# Point mutations in a minibinder against a DUF5082 domain-containing protein

The target was a DUF5082 domain-containing protein from Bacillota, or possibly one domain of it: MGRAEIQAEINEINQSISSLTTEIDKFVEIKKSLTSFPTTISYVLVSDENIKSGYNLAGKKYSEQTTSEQELLKNLKRDFNTKIDNVSEKVSKKIQELEEEKSDLAIRKFLLGIDLLATKE

The starting design was a three-helix minibinder of 72 residues: QFKKDARKLLKLLRERAKETGSVDPIPILKQLRDRYKGLLKILEKAGDYDEDLQEAEEEVKEAIEEFEEILN

In silico complex, binder last:
Amino acid sequence: MGRAEIQAEINEINQSISSLTTEIDKFVEIKKSLTSFPTTISYVLVSDENIKSGYNLAGKKYSEQTTSEQELLKNLKRDFNTKIDNVSEKVSKKIQELEEEKSDLAIRKFLLGIDLLATKE
Amino acid sequence: QFKKDARKLLKLLRERAKETGSVDPIPILKQLRDRYKGLLKILEKAGDYDEDLQEAEEEVKEAIEEFEEILN
């Protein structure tokens, strides 16, 4: 491989590294959005205190119904949090794959740089 | 399981509303739906760059549709 061909490949690698860097930055920002996403859900039955004191829902039936509602809400919150965790893991894997590809290209570019120094024609 | 839990929660909240006249189940389910809509926006950005996330995007879209069906 001559000097012109070595330099052309180095130039192509530089373009690929630049494109990978941009793509990595976009996924890093997506990861930040996922990790900062609010996971709490405010849940207040309308005036729980008023319901208990003002209506015939006090006691065991009200307690059992409230417990069921809280458990179902907890399950829906868990489902949402699981979806966030799954997506976040996939994004992290993508970032890792791109970083590895970028690292491989950087190594190839270094070796081509050595070849360029050793090549006369 | 998600759809079953959401429907059961709405049913229980509506039964409480009938007995008390003061419970409104809609804000709770709207808050959950809005959280899924926020996640969908993030996934749409990611999907522009990676097809592997399209399955997660579709799952979130389905959850939003189920909330809309329950709320309407």
């Amino acid at each position: 491989m001559g000097r012109a061909e070595i330099q052309a490949e180095i130039n192509e690698i530089n373009q690929s590294i630049s494109s990978l860097t941009t793509e990595i930055d976009k996924f890093v920002e997506i990861k930040k959005s996922l990790t900062s996403f609010p996971t709490t859900i405010s849940y207040v039955l309308v005036s729980d205190e008023n319901i208990k004191s003002g209506y015939n829902l006090a006691g065991k039936k009200y307690s059992e119904q409230t417990t069921s509602e809280q458990e179902l809400l907890k399950n829906l919150k868990r489902d949402f949090n699981t979806k966030i965790d799954n997506v976040s893991e996939k994004v992290s894997k993508k970032i890792q794959e791109l970083e590895e590809e970028k690292s491989d290209l950087a190594i190839r570019k270094f070796l081509l740089g050595i070849d360029l120094l050793a090549t006369k024609e | 399981q998600f759809k079953k839990d959401a429907r059961k929660l709405l049913k229980l909240l509506r039964e409480r509303a009938k007995e008390t006249g003061s419970v409104d189940p809609i804000p709770i389910l709207k808050q959950l739906r809005d959280r899924y809509k926020g996640l969908l926006k993030i996934l749409e950005k990611a999907g522009d760059y990676d097809e592997d996330l399209q399955e997660a995007e579709e799952e979130v879209k389905e959850a939003i549709e189920e909330f809309e069906e329950i709320l309407n």

The site was mostly helical. Binder helix 1 lay along target L72 and L76 and reached a polar patch formed by K61, Y62, T66 and E69. Helix 2 covered a hydrophobic stretch of the target that included I30, L34, F80, I84 and V87, together with loop residues F37 and I41. The following binder loop and the start of helix 3 met target K26, F27, K90 and K94.

All structures and binding effects described here were computed, and none was measured. Each mutant was built on the current lead, meaning the best design up to that point, and compared with it.

## 1. E to K at position 19

With E changed to K at position 19, affinity for the target was predicted to stay put. The helix 1 glutamate had formed a salt bridge with target K61, whereas the lysine only grazed target Y55. That a charge reversal was tolerated suggested the bridge was worth little, as is common for ion pairs open to water. The starting design remained the lead.

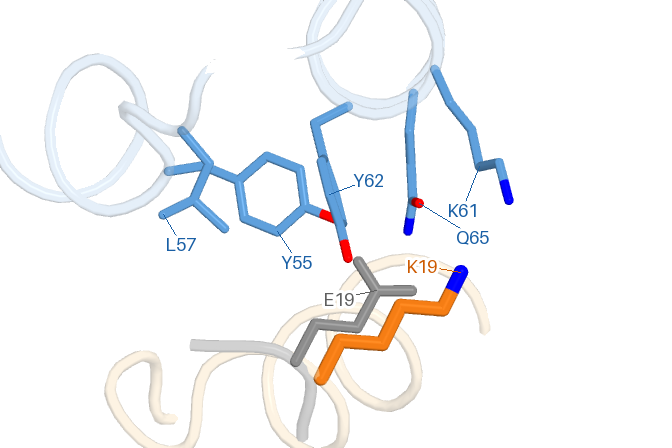
E to K at position 19, with the old side chain in gray, the new one in orange, and target Y55, L57, K61, Y62 and Q65 in blue. The close-ups each come from a single predicted structure, whose polar contacts are dashed; some don't hold up in repeat predictions, and the text doesn't count them.

## 2. Y to F at position 36

The predicted outcome of Y to F at position 36 was a loss in engagement of the target. From helix 2, the tyrosine had packed against target F80 and K83 and hydrogen-bonded to D79. The mutation removed only a hydroxyl, yet the phenylalanine could not be placed reliably, so there were no new contacts to explain the loss. Tyrosine was kept.

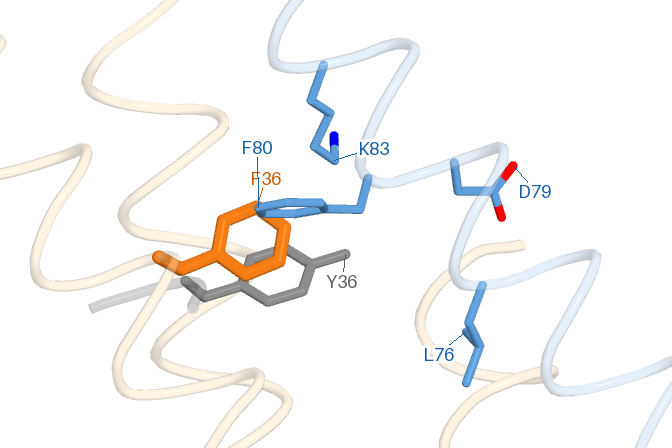
Y to F at position 36, beside target L76, D79, F80 and K83.

## 3. E to D at position 59

When E to D at position 59 was introduced into the current lead, modelled binding held steady. This helix 3 residue made only glancing contact with target K83 at either length, so shortening the acid probably had little to disturb. Binder L53 picked up packing against target F27, but the mutation was not carried forward.

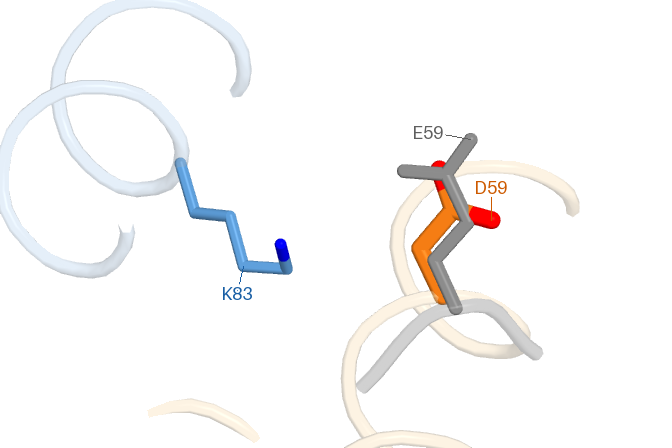
E to D at position 59, with target K83.

## 4. L to I at position 71

After L to I at position 71, affinity was expected to be about the same. The residue sat at the far end of helix 3, where neither isomer held a contact with the target. Binder R16 added packing against target T66 and E69 without evident benefit, and the lead was unchanged.

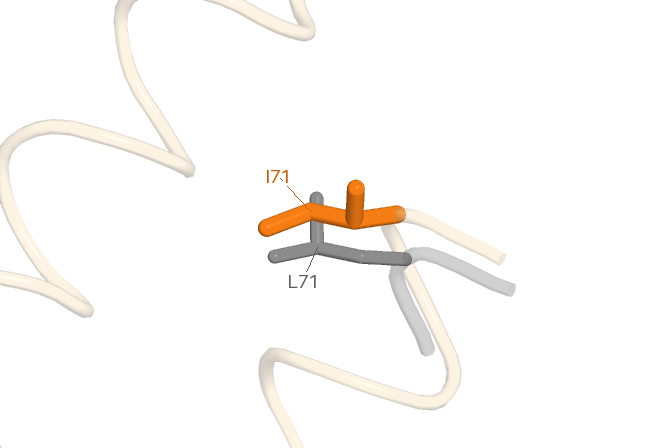
L to I at position 71, with no target residue near enough to draw.

## 5. I to V at position 28

For I to V at position 28, the computed result was no real change in binding. The helix 2 isoleucine had just brushed target L73, and the valine, although smaller, packed against it. Either branched hydrophobic residue seemed acceptable here, and isoleucine stayed.

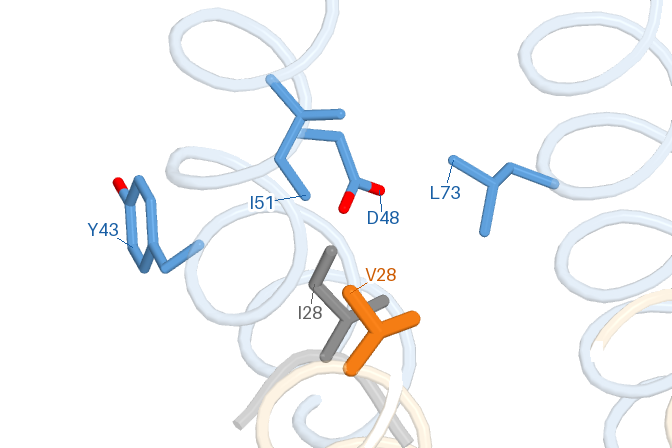
I to V at position 28, among target Y43, D48, I51 and L73.

## 6. D to E at position 5

Putting D to E at position 5 into the current lead left predicted binding level. Both acids, early in helix 1, lay against target L72 and hydrogen-bonded to N75, so the extra methylene was apparently accommodated. Farther away, binder D52 gained a backbone hydrogen bond with target K90, and binder L53 met target V91. The mutant was set aside.

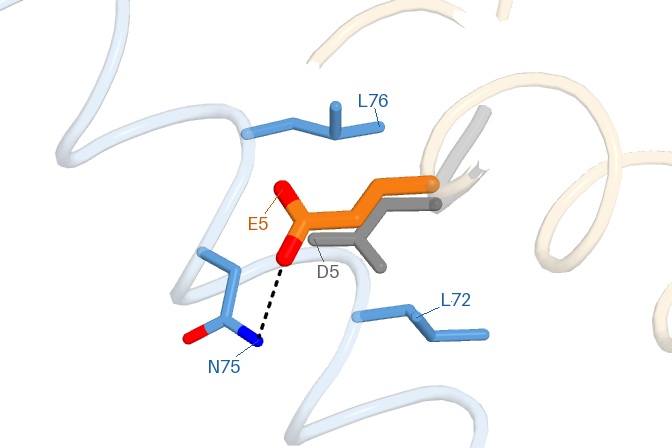
D to E at position 5, next to target L72, N75 and L76.

## 7. Q to D at position 31

With Q replaced by D at position 31, affinity was predicted to remain where it was. Neither side chain at this helix 2 position kept a stable hold on the target in this comparison, which may be why the added charge mattered so little. Binder R16 gained packing against target T66, and the lead kept its glutamine.

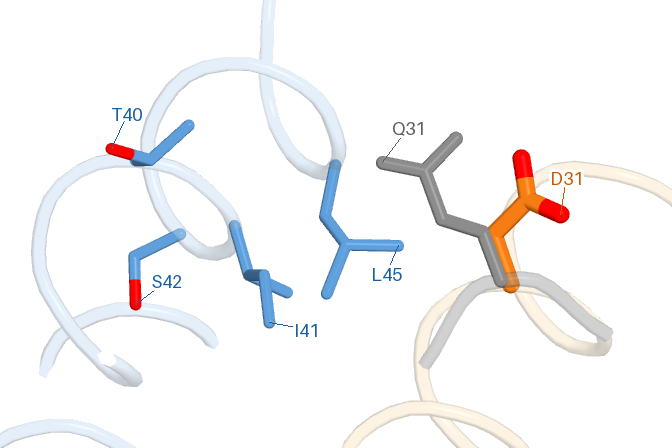
Q to D at position 31, near target T40, I41, S42 and L45.

## 8. S to M at position 22

The modelled effect of S to M at position 22 on engagement was negligible. The serine, in the loop after helix 1, had no lasting target contact, and the longer methionine only skimmed target G54. Binder R16 gained a hydrogen bond to target Y55 and binder L53 packed against target V91, but these did not add up to an advantage. The mutation was dropped.

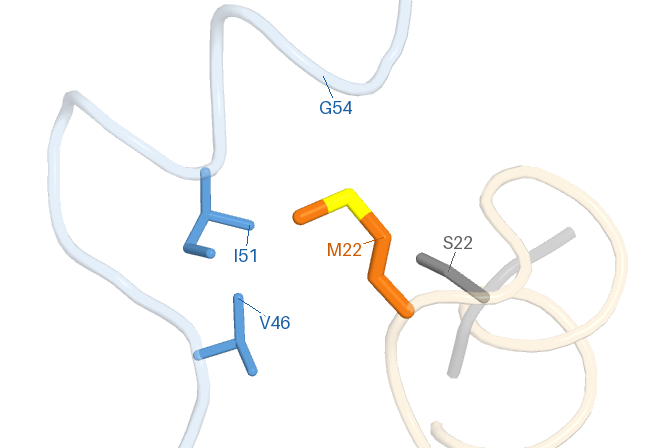
S to M at position 22, with target V46, I51 and G54.

## 9. K to E at position 8

When K to E at position 8 was made in the current lead, computed binding hardly moved. Both residues leaned on target L72 from helix 1, presumably through their aliphatic stems, which would make the terminal charge unimportant. New packing of binder L13 against target Y43 and binder L53 against target V91 accompanied the change. Lysine was retained.

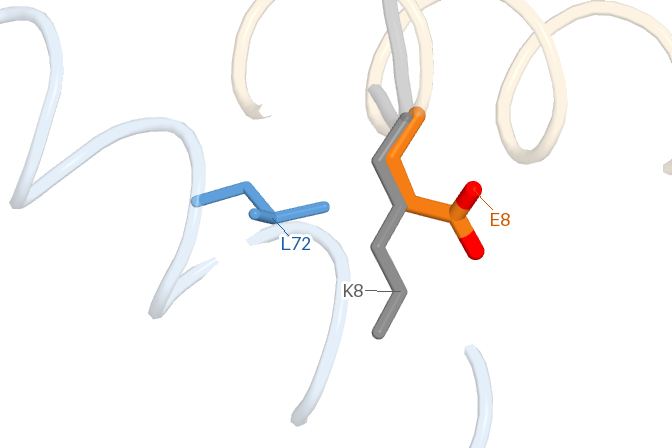
K to E at position 8, beside target L72.

## 10. E to H at position 19

With E to H at position 19, affinity was again expected to stay put. The salt bridge to target K61 disappeared and the histidine found no steady partner. Elsewhere, binder Y49 hydrogen-bonded to target K26, while binder R16 and L53 packed against target E69 and V91, respectively. As with lysine at this position, the bridge looked dispensable. The lead did not change.

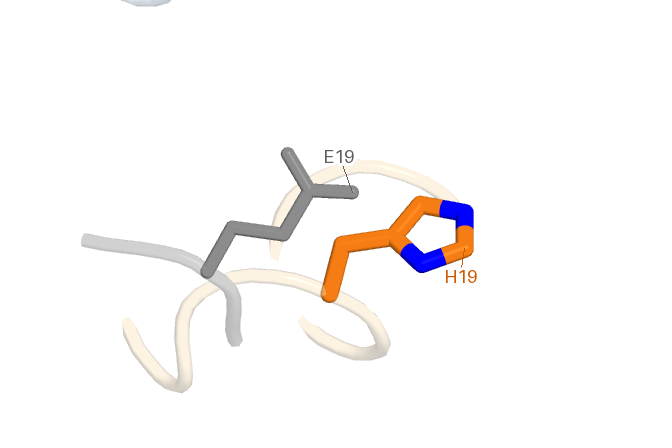
E to H at position 19, with the old binder superposed on the new pose and no target residue close enough to draw.

## 11. A to M at position 6

The predicted outcome of A to M at position 6 was no change in engagement. Alanine already sat against target L76 from helix 1, and the much larger methionine found the same partner. Binder R16 gained packing against target Q65, and binder Y36 lost its hydrogen bond to target D79 at no apparent net cost. Alanine stayed.

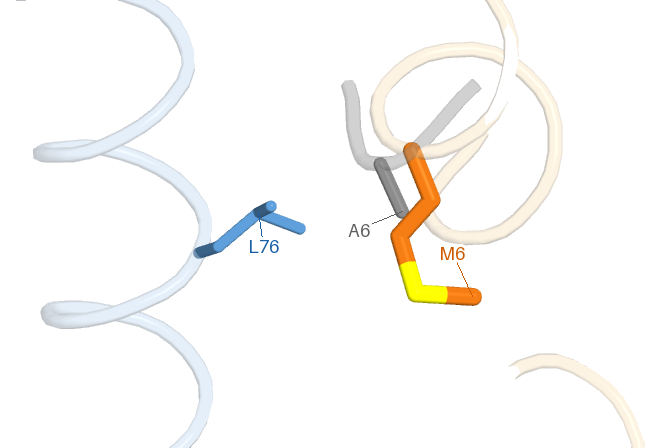
A to M at position 6, with target L76.

## 12. F to M at position 2

When F to M at position 2 was introduced, predicted binding improved, and this mutant became the current lead. At the start of helix 1, the phenylalanine had packed against target L76 and D79, while the methionine contacted only L76. A flexible chain may have suited this spot better than a rigid ring beside a carboxylate.

Other contacts shifted too, so the cause was uncertain. Binder L53 gained packing against target F27, binder D5 came close to the like-charged target D79, and binder Y36 lost its hydrogen bond to D79. Having now been lost twice without net harm, that bond was an unlikely sole explanation for the result with phenylalanine at position 36.

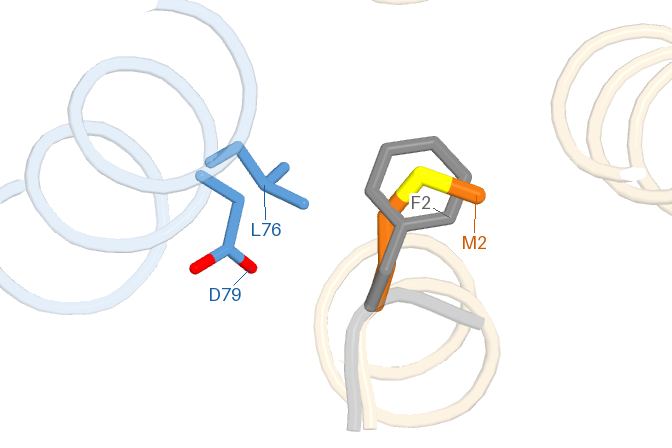
F to M at position 2, beside target L76 and D79.

## 13. L to V at position 39

With L changed to V at position 39, affinity was predicted to decrease. The helix 2 leucine had rested on target F80 and I84, in the hydrophobic middle of the site. Valine kept both and added target F37, and binder M2 gained contact with target D79, so no lost partner accounted for the decline. The shorter, beta-branched residue may have filled the space less snugly or supported the helix less well. Leucine was kept.

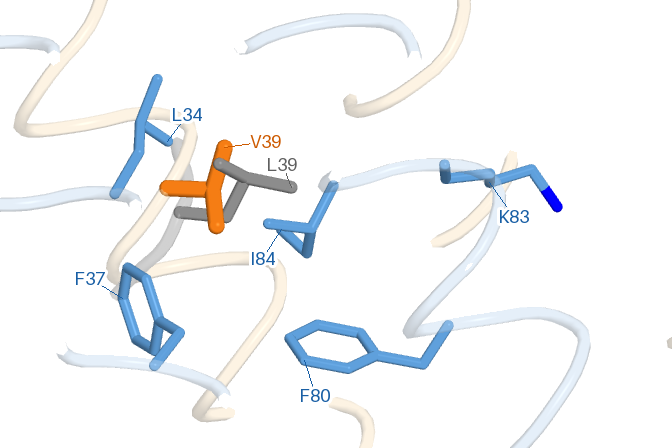
L to V at position 39, among target L34, F37, F80, K83 and I84.

## 14. S to R at position 22

The computed outcome of S to R at position 22 was an improvement in engagement, and the mutation joined M2 in the current lead. Where the loop serine had made no steady contact, arginine lightly touched target V46 and N50. Such faint contacts did not explain the gain. Since methionine had been neutral here, albeit on the earlier lead, the charge or polar tip may have mattered more than length.

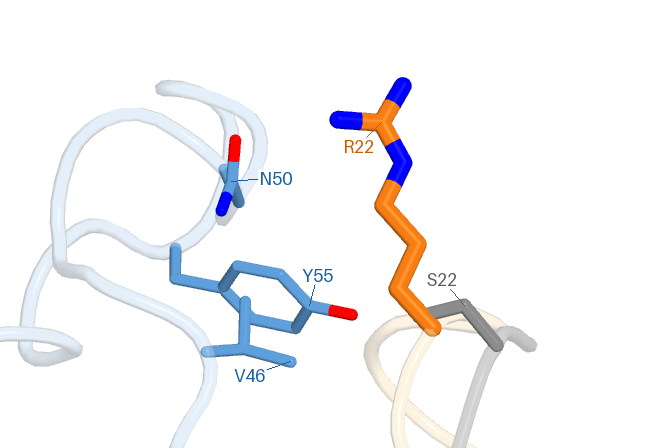
S to R at position 22, near target V46, N50 and Y55.

## 15. D to S at position 52

Once D to S at position 52 was placed in the current lead, modelled binding declined. The aspartate, near the start of helix 3, had packed against target K90, which the serine scarcely reached. Binder L53 also came off target F27, and relief of a like-charge approach between binder D50 and target E97 evidently did not compensate. An acid plausibly suited this lysine-rich edge and helped seat its neighbor, and the lead retained it.

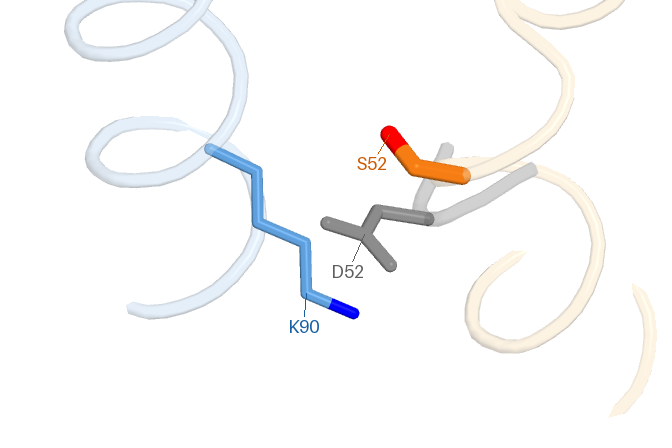
D to S at position 52, with target K90.

## 16. E to I at position 19

Following E to I at position 19, affinity was expected to be much as before. Isoleucine gave up the salt bridge to target K61 and made no stable contact in its place. Lysine, histidine and now a hydrophobic residue had all been tolerated, suggesting that the target asked little of this position. Glutamate remained.

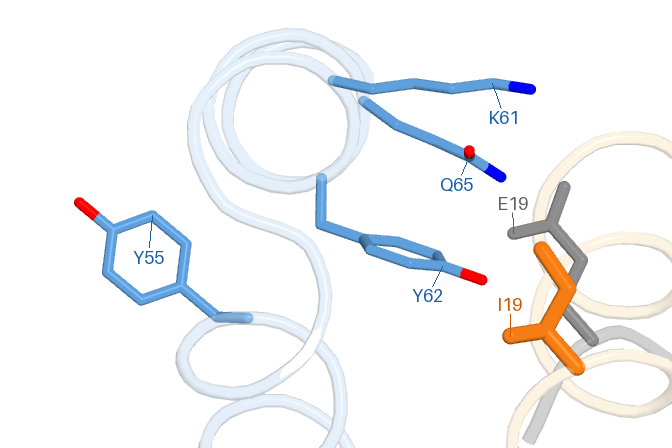
E to I at position 19, near target Y55, K61, Y62 and Q65.

## 17. V to I at position 23

The result of V to I at position 23 was no change in predicted engagement. Although it sat next to binder R22 in the loop, neither residue had a persistent target contact, so the extra carbon probably had nothing to work against. The mutation was not adopted.

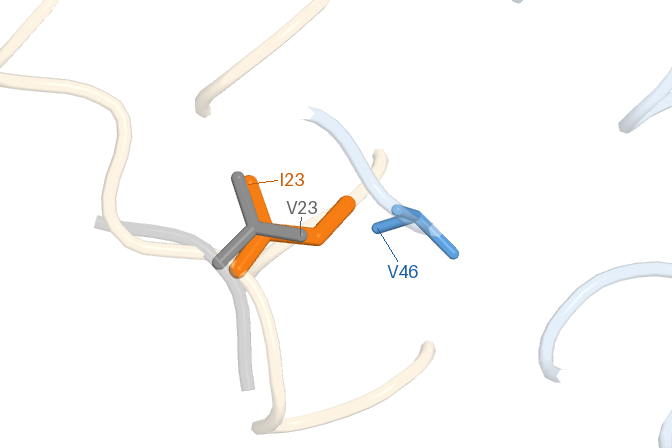
V to I at position 23, with target V46.

## 18. K to E at position 45

When K to E at position 45 was introduced into the current lead, computed binding held steady. The helix 2 lysine had lain against target I30, which the glutamate only brushed. Binder D50 lost its salt bridge to target K94, while binder M2 and R35 gained packing against target L76 and T40, respectively. These shifts may have cancelled or may each have been minor. The lead stayed as it was.

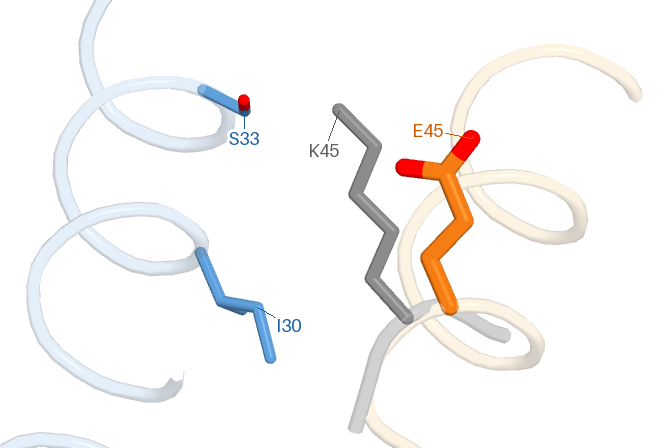
K to E at position 45, beside target I30 and S33.

## The final design and what the target wanted

The best design carried F to M at position 2 and S to R at position 22: QMKKDARKLLKLLRERAKETGRVDPIPILKQLRDRYKGLLKILEKAGDYDEDLQEAEEEVKEAIEEFEEILN

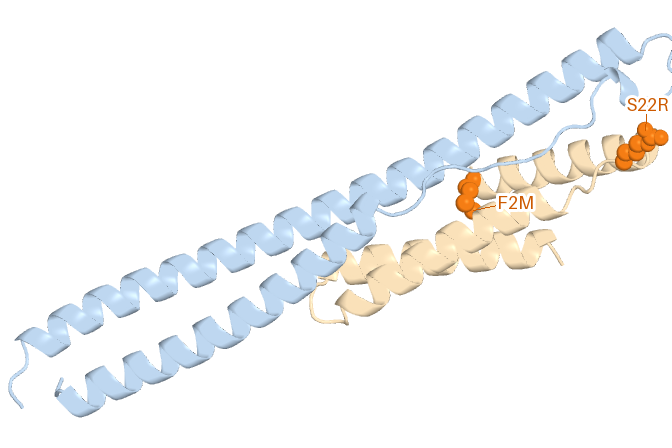
The final complex, with the target in pale blue, the binder in pale orange, and the mutated side chains M2 and R22 as orange spheres.

This design was predicted to bind far better than the start, with moderate confidence in its modelled interface. Neither new residue held a firm target contact in the final model, so their benefit may have been indirect.

Residues present from the start carried the interface. On helix 1, binder D5, A6, K8 and L9 covered target L72 and L76, while binder R16 packed against target Y62, hydrogen-bonded to T66 and paired with E69. On helix 2, binder R35 lay across target F37, P38, I41 and F80 and hydrogen-bonded to the backbone of T40. Binder Y36, L39, I42 and L43 covered target L34, F37, F80, I84 and V87. Beyond them, binder Y49, D50, D52 and L53 engaged target F27 and the surrounding lysines. Many of these positions were never mutated, so their importance was inferred from contacts alone.

The predictions favored a binder with hydrophobic helical faces, tyrosine at 36 and leucine at 39 over target F80, and aspartate at 52 beside target K90. They also favored flexible methionine over phenylalanine at 2, and arginine in the loop at 22. Positions 8, 19 and 45 tolerated charge reversal, and the substitutions tried at 5, 6, 23, 28, 31, 59 and 71 made little difference. The changes to avoid, on these predictions, were removing the hydroxyl at 36, shortening leucine to valine at 39, and trading the acid at 52 for serine.